User: What is the target, and where is its binding site?

Reply: It is a DUF3783 domain-containing protein from Coriobacteriia, possibly just one domain of it. The site spans helical, strand and loop segments, mixing charged side chains, especially arginines, with nonpolar ones such as proline and leucine.

User: Here is the target sequence: MAGKPQKKAARKKVKPSGPAPCAVLWGLDPSSEKGAAVRGVLREMGVVARTALPERLGDPAGAFARLPGFRQTPMPYEGPTPECDEFVLLCGLTDAQVNVFLARSREAGCVVGPKALLNKVNRAWPLVRLIEAVAGEHAATSARADSD

And here is the starting minibinder, 82 residues long: SIFDNVGGKSLEEIKKALAEMAKKTKTPNDKKYLKKNVIGKISESHRKDGLAEFLDNLEPYEEYFSEKEKELLKLLKEAAKQ

In silico complex, binder last:
Amino acid sequence: MAGKPQKKAARKKVKPSGPAPCAVLWGLDPSSEKGAAVRGVLREMGVVARTALPERLGDPAGAFARLPGFRQTPMPYEGPTPECDEFVLLCGLTDAQVNVFLARSREAGCVVGPKALLNKVNRAWPLVRLIEAVAGEHAATSARADSD
Amino acid sequence: SIFDNVGGKSLEEIKKALAEMAKKTKTPNDKKYLKKNVIGKISESHRKDGLAEFLDNLEPYEEYFSEKEKELLKLLKEAAKQ
Repeated sequence: MAGKPQKKAARKKVKPSGPAPCAVLWGLDPSSEKGAAVRGVLREMGVVARTALPERLGDPAGAFARLPGFRQTPMPYEGPTPECDEFVLLCGLTDAQVNVFLARSREAGCVVGPKALLNKVNRAWPLVRLIEAVAGEHAATSARADSD
Repeated sequence: SIFDNVGGKSLEEIKKALAEMAKKTKTPNDKKYLKKNVIGKISESHRKDGLAEFLDNLEPYEEYFSEKEKELLKLLKEAAKQ
């Protein structure tokens, strides 16, 4: 039973194993060349793409992943735009799926440097706070080089 | 547009229906985004990913939609996959 289900199993628990895997995208607009390329990789993998809108940056990261107990805030985010041009949050992917995403992003020429995996700690953080934390590790390499 | 005539509705009827559904969302900022960036651009068939993401964003609010609205969403999701 624990193997790959050939169809949805009617185990005693009817709750899903968790929300479907997704990727939350910042600075990767669907109309942009890179944003479209990243989404193409995700689509081929069956991973849902979700655009982080500037006004929703105050929502918990877990809300974008639709984790139970995490909801959108009622108020729009009105703080400063993070100093991070692009960012990907990977949610609910297996290690194998993460490796596939990384490999296919390289092959398609759409690697996004600032990335994070959703975890037990960061799911409660406002998305903007997570972006800023990750950008502190990457932003100087990518964002400043692009702005020169 | 590949979305014209979905569910027997013209593109303008689809845009109007999506705008009415967006009024039922609980987030005050989704309406502004929807009007400008999704509904206004739905006729651009090359923007399937934008429509697919918008339809996905409606999922948490489906309990507020009529059966007619849910059927339209199902048909649009199917069309966006093609």

What evidence do we have about substitutions in this binder?

Reply: All structures and outcomes here are computed, with no affinity measurements behind them. Each variant is made from the working design, the best so far, and compared with it. The starting binder has no reliably modelled position on the target.

User: Good or bad for binding: His46→Ala?

Reply: Bad, by prediction. The substitution trims an imidazole ring in the binder's third helix to a methyl group. Neither version docks convincingly, so no contact explains the drop.

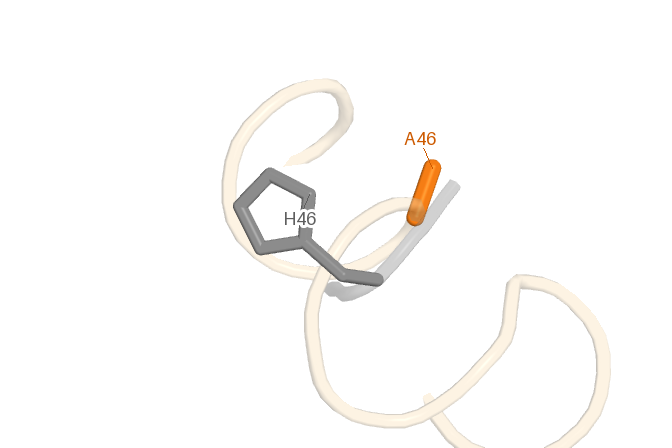
His46→Ala, with the old binder overlaid on the new pose and no target residue near enough to draw; close-ups show old side chains in gray, new ones in orange and target residues in blue. Each close-up shows one of several predicted models, with close polar atoms joined by dashes; only those that persist from model to model count as bonds in the text.

User: If Asp49→Lys/Glu53→Ala/Glu59→Asn/Leu75→Arg were made, would binding suffer?

Reply: Yes, it is predicted to. Three acids leave the third helix, and the fourth gains an arginine. A more positive binder may suit an arginine-rich site poorly, but without a trustworthy pose that is only inference.

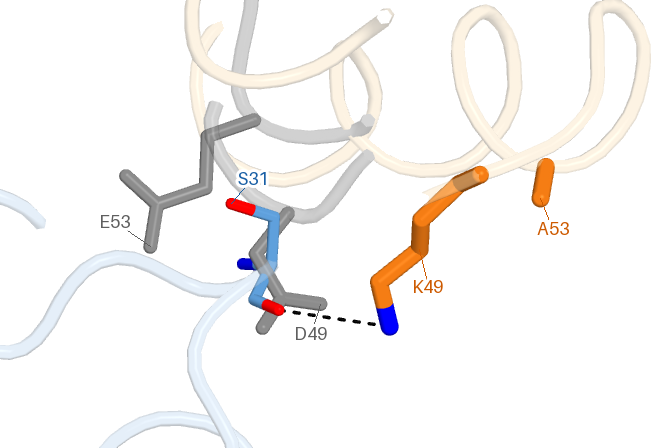
Glu53→Ala and Asp49→Lys with target Ser31, the old binder overlaid on the new pose.

User: Describe the change in predicted affinity from Glu12→Arg/Ile39→Phe/Asp49→Glu/Asp56→Glu.

Reply: Predicted affinity falls. The first helix has a charge reversed, the second gains an aromatic ring, and two acids in the third grow longer. Docking remains uncertain, and the four effects cannot be separated.

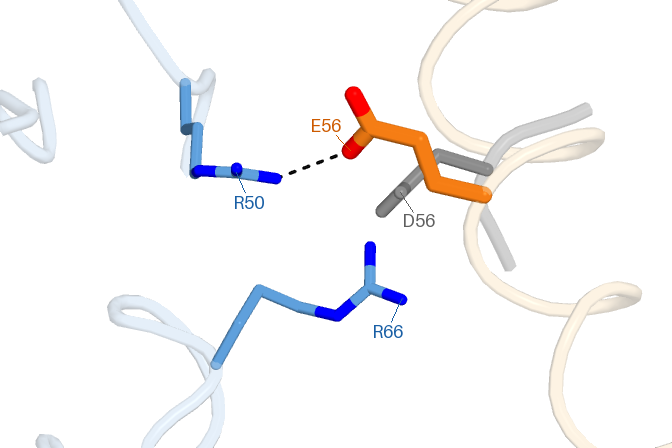
Asp56→Glu with target Arg50 and Arg66, the old binder overlaid on the new pose.

User: Does Glu59→Leu compromise binding relative to the working design?

Reply: Yes, in the model it does. A third-helix acid becomes a hydrophobic side chain unable to form salt bridges, though there is no dependable interface to show whether that is the cause.

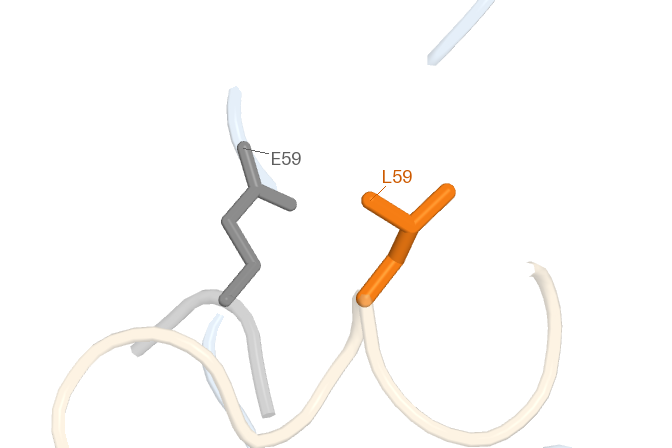
Glu59→Leu, the old binder overlaid on the new pose, with no target residue near enough to draw.

User: How does Thr27→Val/Glu53→Asn change binding?

Reply: It erodes predicted binding. A binder loop loses a hydroxyl and the third helix loses a negative charge. The placement is still too uncertain to say which matters.

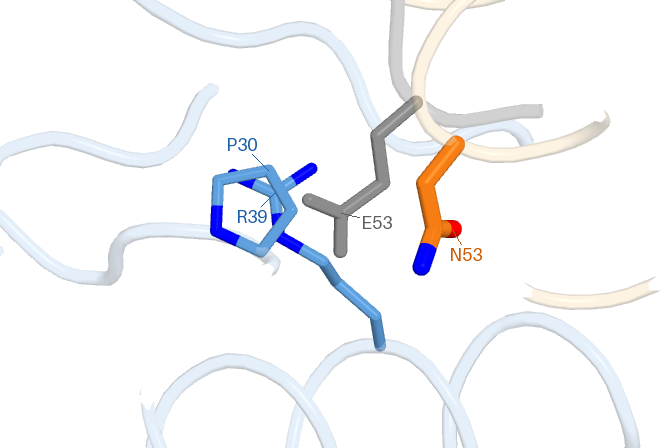
Glu53→Asn with target Pro30 and Arg39, the old binder overlaid on the new pose.

User: Does Asp56→Leu bring about stronger binding?

Reply: No, computed binding weakens. This also trades a third-helix acid for leucine, and it yields no credible pose from which to read a reason.

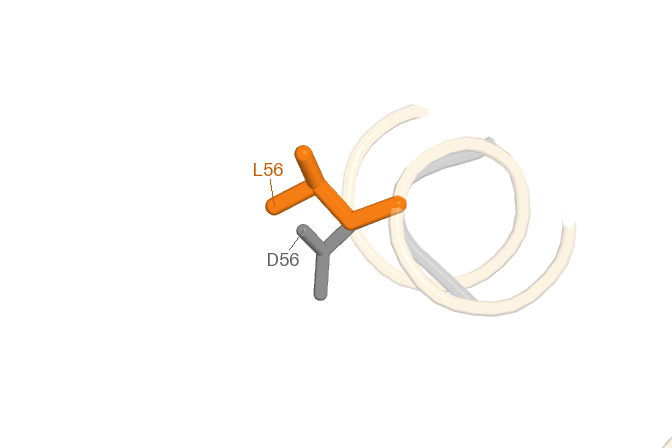
Asp56→Leu, the old binder overlaid on the new pose, with no target residue near enough to draw.

User: Is Arg47→Gly/Glu59→Arg good or bad for binding?

Reply: The prediction is bad. Glycine tends to destabilize a helix, and position 59 has its charge reversed. Either could hurt the third helix's fit, but the docking is too doubtful to tell. The starting sequence remains the working design.

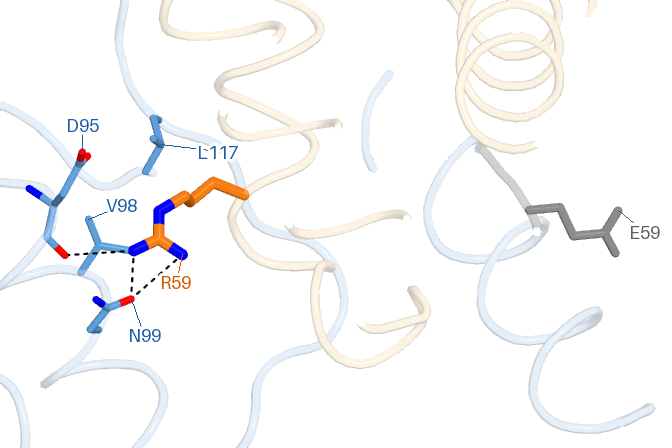
Glu59→Arg with target Asp95, Val98, Asn99 and Leu117, the old binder overlaid on the new pose.

User: Would binding suffer with Thr27→Asn/Ser45→Glu/Ala80→Val/Lys81→Ser?

Reply: No, predicted binding actually improves, and a credible pose emerges. The binder's loop residue Asn27 grazes target Gln72, and Val80 in its fourth helix brushes target Arg43. Binder Glu45 and Ser81 make no lasting contact.

Such light touches hardly explain the gain. The added negative charge may help near the target's arginines, but no single substitution can take the credit. All four enter the working design.

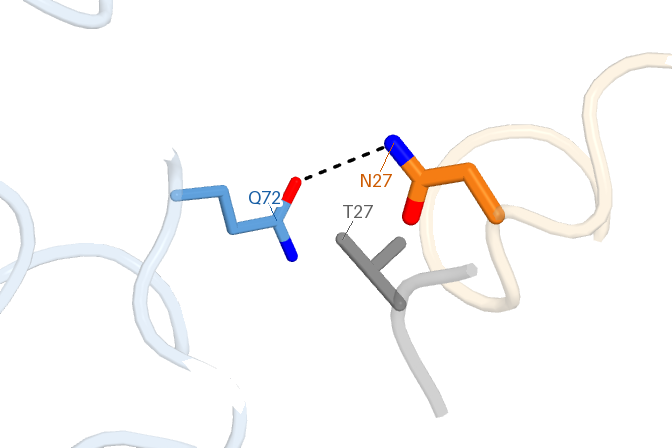
Thr27→Asn with target Gln72.

User: What happens to predicted affinity with Asp30→Tyr/His46→Ala?

Reply: It falls sharply, and the pose becomes unreliable. Binder Asp30, in the second helix, has no persistent target contact to lose, whereas binder His46 rests against target Pro30 and Ser31. Alanine is probably too small to replace that ring, and it also fares worse in the starting binder. Still, the tyrosine's share is unknown here.

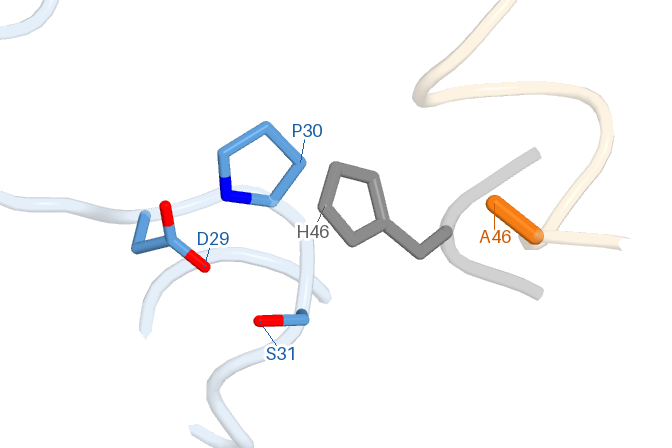
His46→Ala with target Asp29, Pro30 and Ser31.

User: Does Asn29→Ser/Lys41→Asp compromise binding?

Reply: No, it is a large predicted improvement. In the binder's second helix, Asn29 only skims target Glu55, while Ser29 sits against target Leu53. Loop position 41 has no stable target contact with either residue. Elsewhere, binder Tyr33 now packs against target Pro30, and binder Glu53 forms a salt bridge with target Arg39.

The smaller serine may let the helix settle closer, and the charge reversal may favor a positive surface. Their contributions are not separated, and both are carried forward.

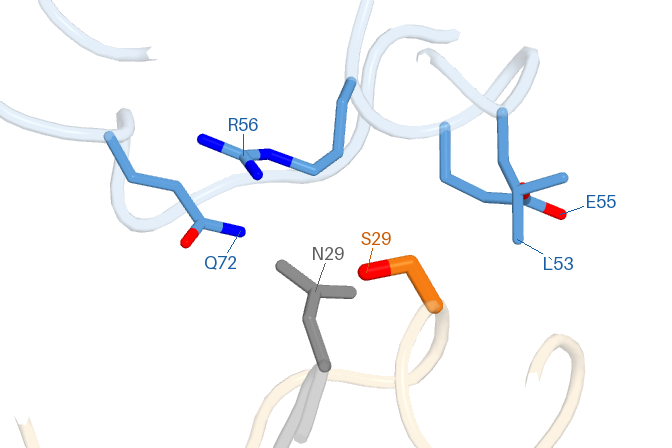
Asn29→Ser with target Leu53, Glu55, Arg56 and Gln72.

User: Briefly, what does Asn37→Lys/Gly50→Arg do to binding?

Reply: It badly erodes modelled binding. Binder Asn37, in the second helix, lies against target Pro30, and lysine gives up that contact. In the third helix, Arg50 touches and hydrogen-bonds to target Ser31, where glycine has no steady partner.

But the binder shifts. Its Tyr33 moves from target Pro30 to Leu53, its Lys36 loses a salt bridge to target Asp29, and its His46 leaves target Ser31. Two long, positive side chains may crowd this loop, costing more than the new hydrogen bond returns.

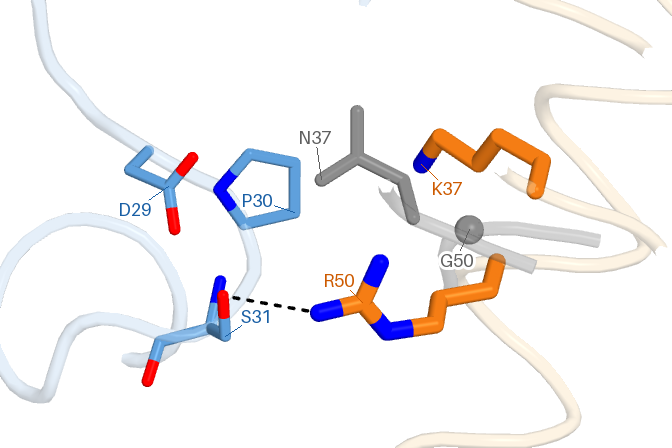
Asn37→Lys and Gly50→Arg with target Asp29, Pro30 and Ser31.

User: Does Asn57→Gly/Tyr61→Trp give stronger binding than the working design?

Reply: No, predicted binding weakens greatly. In the binder's third helix, Asn57 and Tyr61 lightly touch target Arg66 and Gln72, respectively. After the change the pose moves, leaving Gly57 just within reach of target Arg43 and Trp61 without a regular partner.

Binder Asn27 loses a hydrogen bond to target Gln72, while binder Tyr33 and Glu53 come off target Pro30 and Thr51. A helix loosened by glycine or an oversized ring could be responsible.

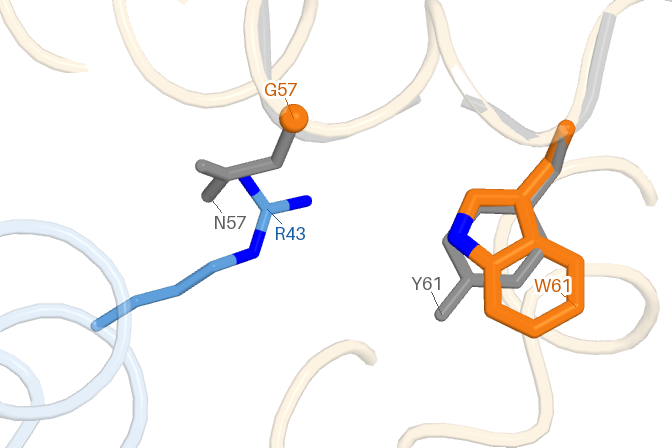
Tyr61→Trp and Asn57→Gly with target Arg43, the old binder overlaid on the new pose.

User: Good or bad for binding: Asp30→Tyr alone?

Reply: Good, by a wide predicted margin. Where binder Asp30 has no steady contact, the tyrosine packs against target Leu53, a natural nonpolar partner for its ring. Binder Tyr33 also reaches that leucine, and binder Asn27 and Ser29 settle against target Glu55 and Pro54.

The gain comes despite losing hydrogen bonds from binder Asn27 to target Gln72 and from binder Asp56 to target Arg66, the latter involving backbone, plus binder Pro60's contact with Arg66. Tyr30 joins the working design. Its earlier showing with His46→Ala may therefore reflect the missing histidine, although that variant also lacks Ser29 and Asp41.

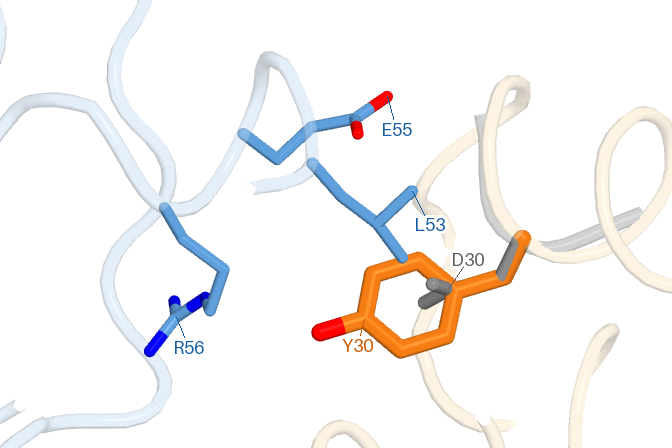
Asp30→Tyr with target Leu53, Glu55 and Arg56, the old binder overlaid on the new pose.

User: If Pro28→Lys/Tyr61→Trp were made, would binding suffer?

Reply: Yes, the model says it would. Binder Pro28, early in the second helix, scarcely meets target Glu55, and Lys28 adds a backbone hydrogen bond to it. However, binder Tyr61 by now hydrogen-bonds to target Arg56 and packs against both Arg56 and Pro74, and tryptophan keeps only the proline contact. Losing the tyrosine's hold on the arginine plausibly outweighs the new bond, though losing the binder's rigid proline could also contribute.

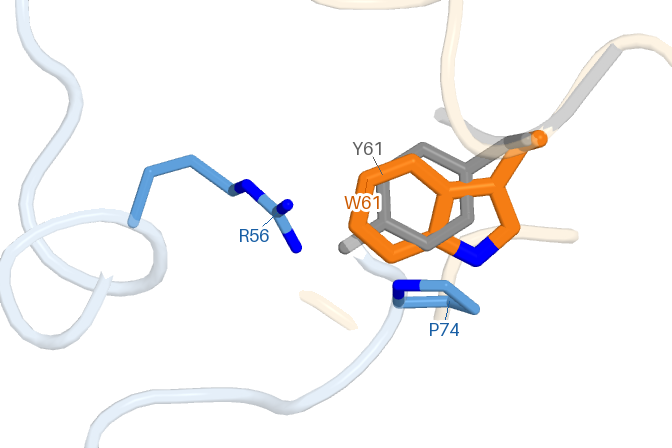
Tyr61→Trp with target Arg56 and Pro74.

User: How does predicted affinity change with Ser29→Asn/Glu45→Lys/Gly50→Asp/Asn57→Tyr?

Reply: It drops steeply, and no convincing pose remains. In the working design, binder Ser29 packs against target Pro54 and hydrogen-bonds to Glu55, and binder Glu45 forms a salt bridge with target Arg43. Binder Gly50 grazes target Pro30, while binder Asn57 hydrogen-bonds to the backbone of target Thr51 and touches Leu53.

Lysine would put like charges together, and the other three substitutions add bulk at close quarters. Any of these could do the damage.

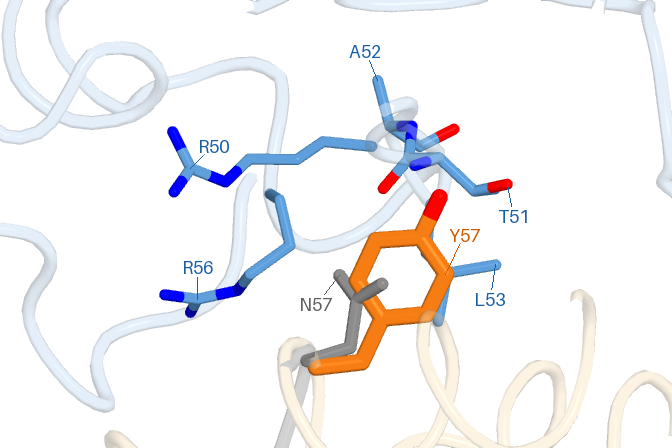
Asn57→Tyr with target Arg50, Thr51, Ala52, Leu53 and Arg56, the variant overlaid on the earlier design's pose.

User: Does Asn27→Arg/Pro28→Ile/Tyr30→Ala/Lys36→Met compromise binding?

Reply: Yes, severely in the prediction, and the docking becomes unreliable. Binder Asn27 and, faintly, Pro28 contact target Glu55 in the working design. Alanine removes the Tyr30 ring that covers target Leu53, and neutral methionine cannot keep binder Lys36's salt bridge with target Asp29. Those two losses are likely causes, though neither is isolated.

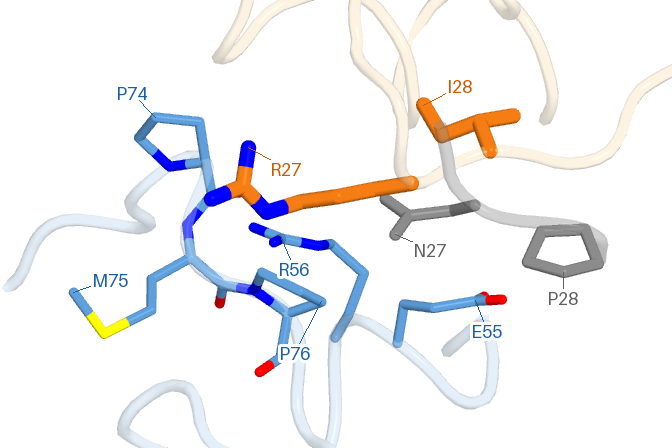
Asn27→Arg and Pro28→Ile with target Glu55, Arg56, Pro74, Met75 and Pro76, the variant overlaid on the earlier design's pose.

User: Which design comes out best overall?

Reply: The one carrying Thr27→Asn/Asn29→Ser/Asp30→Tyr/Lys41→Asp/Ser45→Glu/Ala80→Val/Lys81→Ser. It is predicted to bind far better than the start, with a confidently modelled interface.

Its sequence is: SIFDNVGGKSLEEIKKALAEMAKKTKNPSYKKYLKKNVIGDISEEHRKDGLAEFLDNLEPYEEYFSEKEKELLKLLKEAVSQ

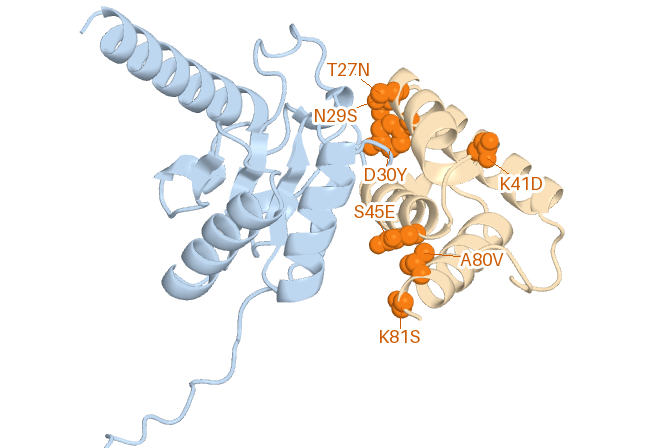
The whole final complex, with the target in pale blue, the binder in pale orange and side chains that differ from the start as orange spheres.

User: What does this target want from a binder?

Reply: The predictions favor aromatic rings on its nonpolar patches. Binder Tyr30 and Tyr33 share target Leu53, with Tyr33 also covering Pro30 and Thr51. Tyr30 is the one gain traced to a single substitution. Binder His46 lies against target Ser31 and Ala36, binder Tyr61 and Tyr64 meet target Pro74, and binder Pro60 rests on target Gln72 and Thr73.

They also favor acids along the third helix, facing the target's arginines. Binder Glu45 and Asp49 pair with Arg43, Glu53 with Arg39, Asp56 with Arg50 and Arg66, and Glu59 with Arg66. Binder Lys36 supplies the opposite charge for target Asp29.

Compact polar residues suit the close approaches: binder Asn27 and Ser29 at target Glu55, Asn37 at target Asp29 and Ser31, and Asn57 at the backbone of target Thr51.

The predictions argue against neutralizing or reversing those charges, shrinking Tyr30 or His46, enlarging positions 29, 37, 50 or 57, and putting tryptophan at 61. Most of these warnings rest on combined substitutions or uncertain poses, so they are less secure than the computed benefit of tyrosine against target Leu53.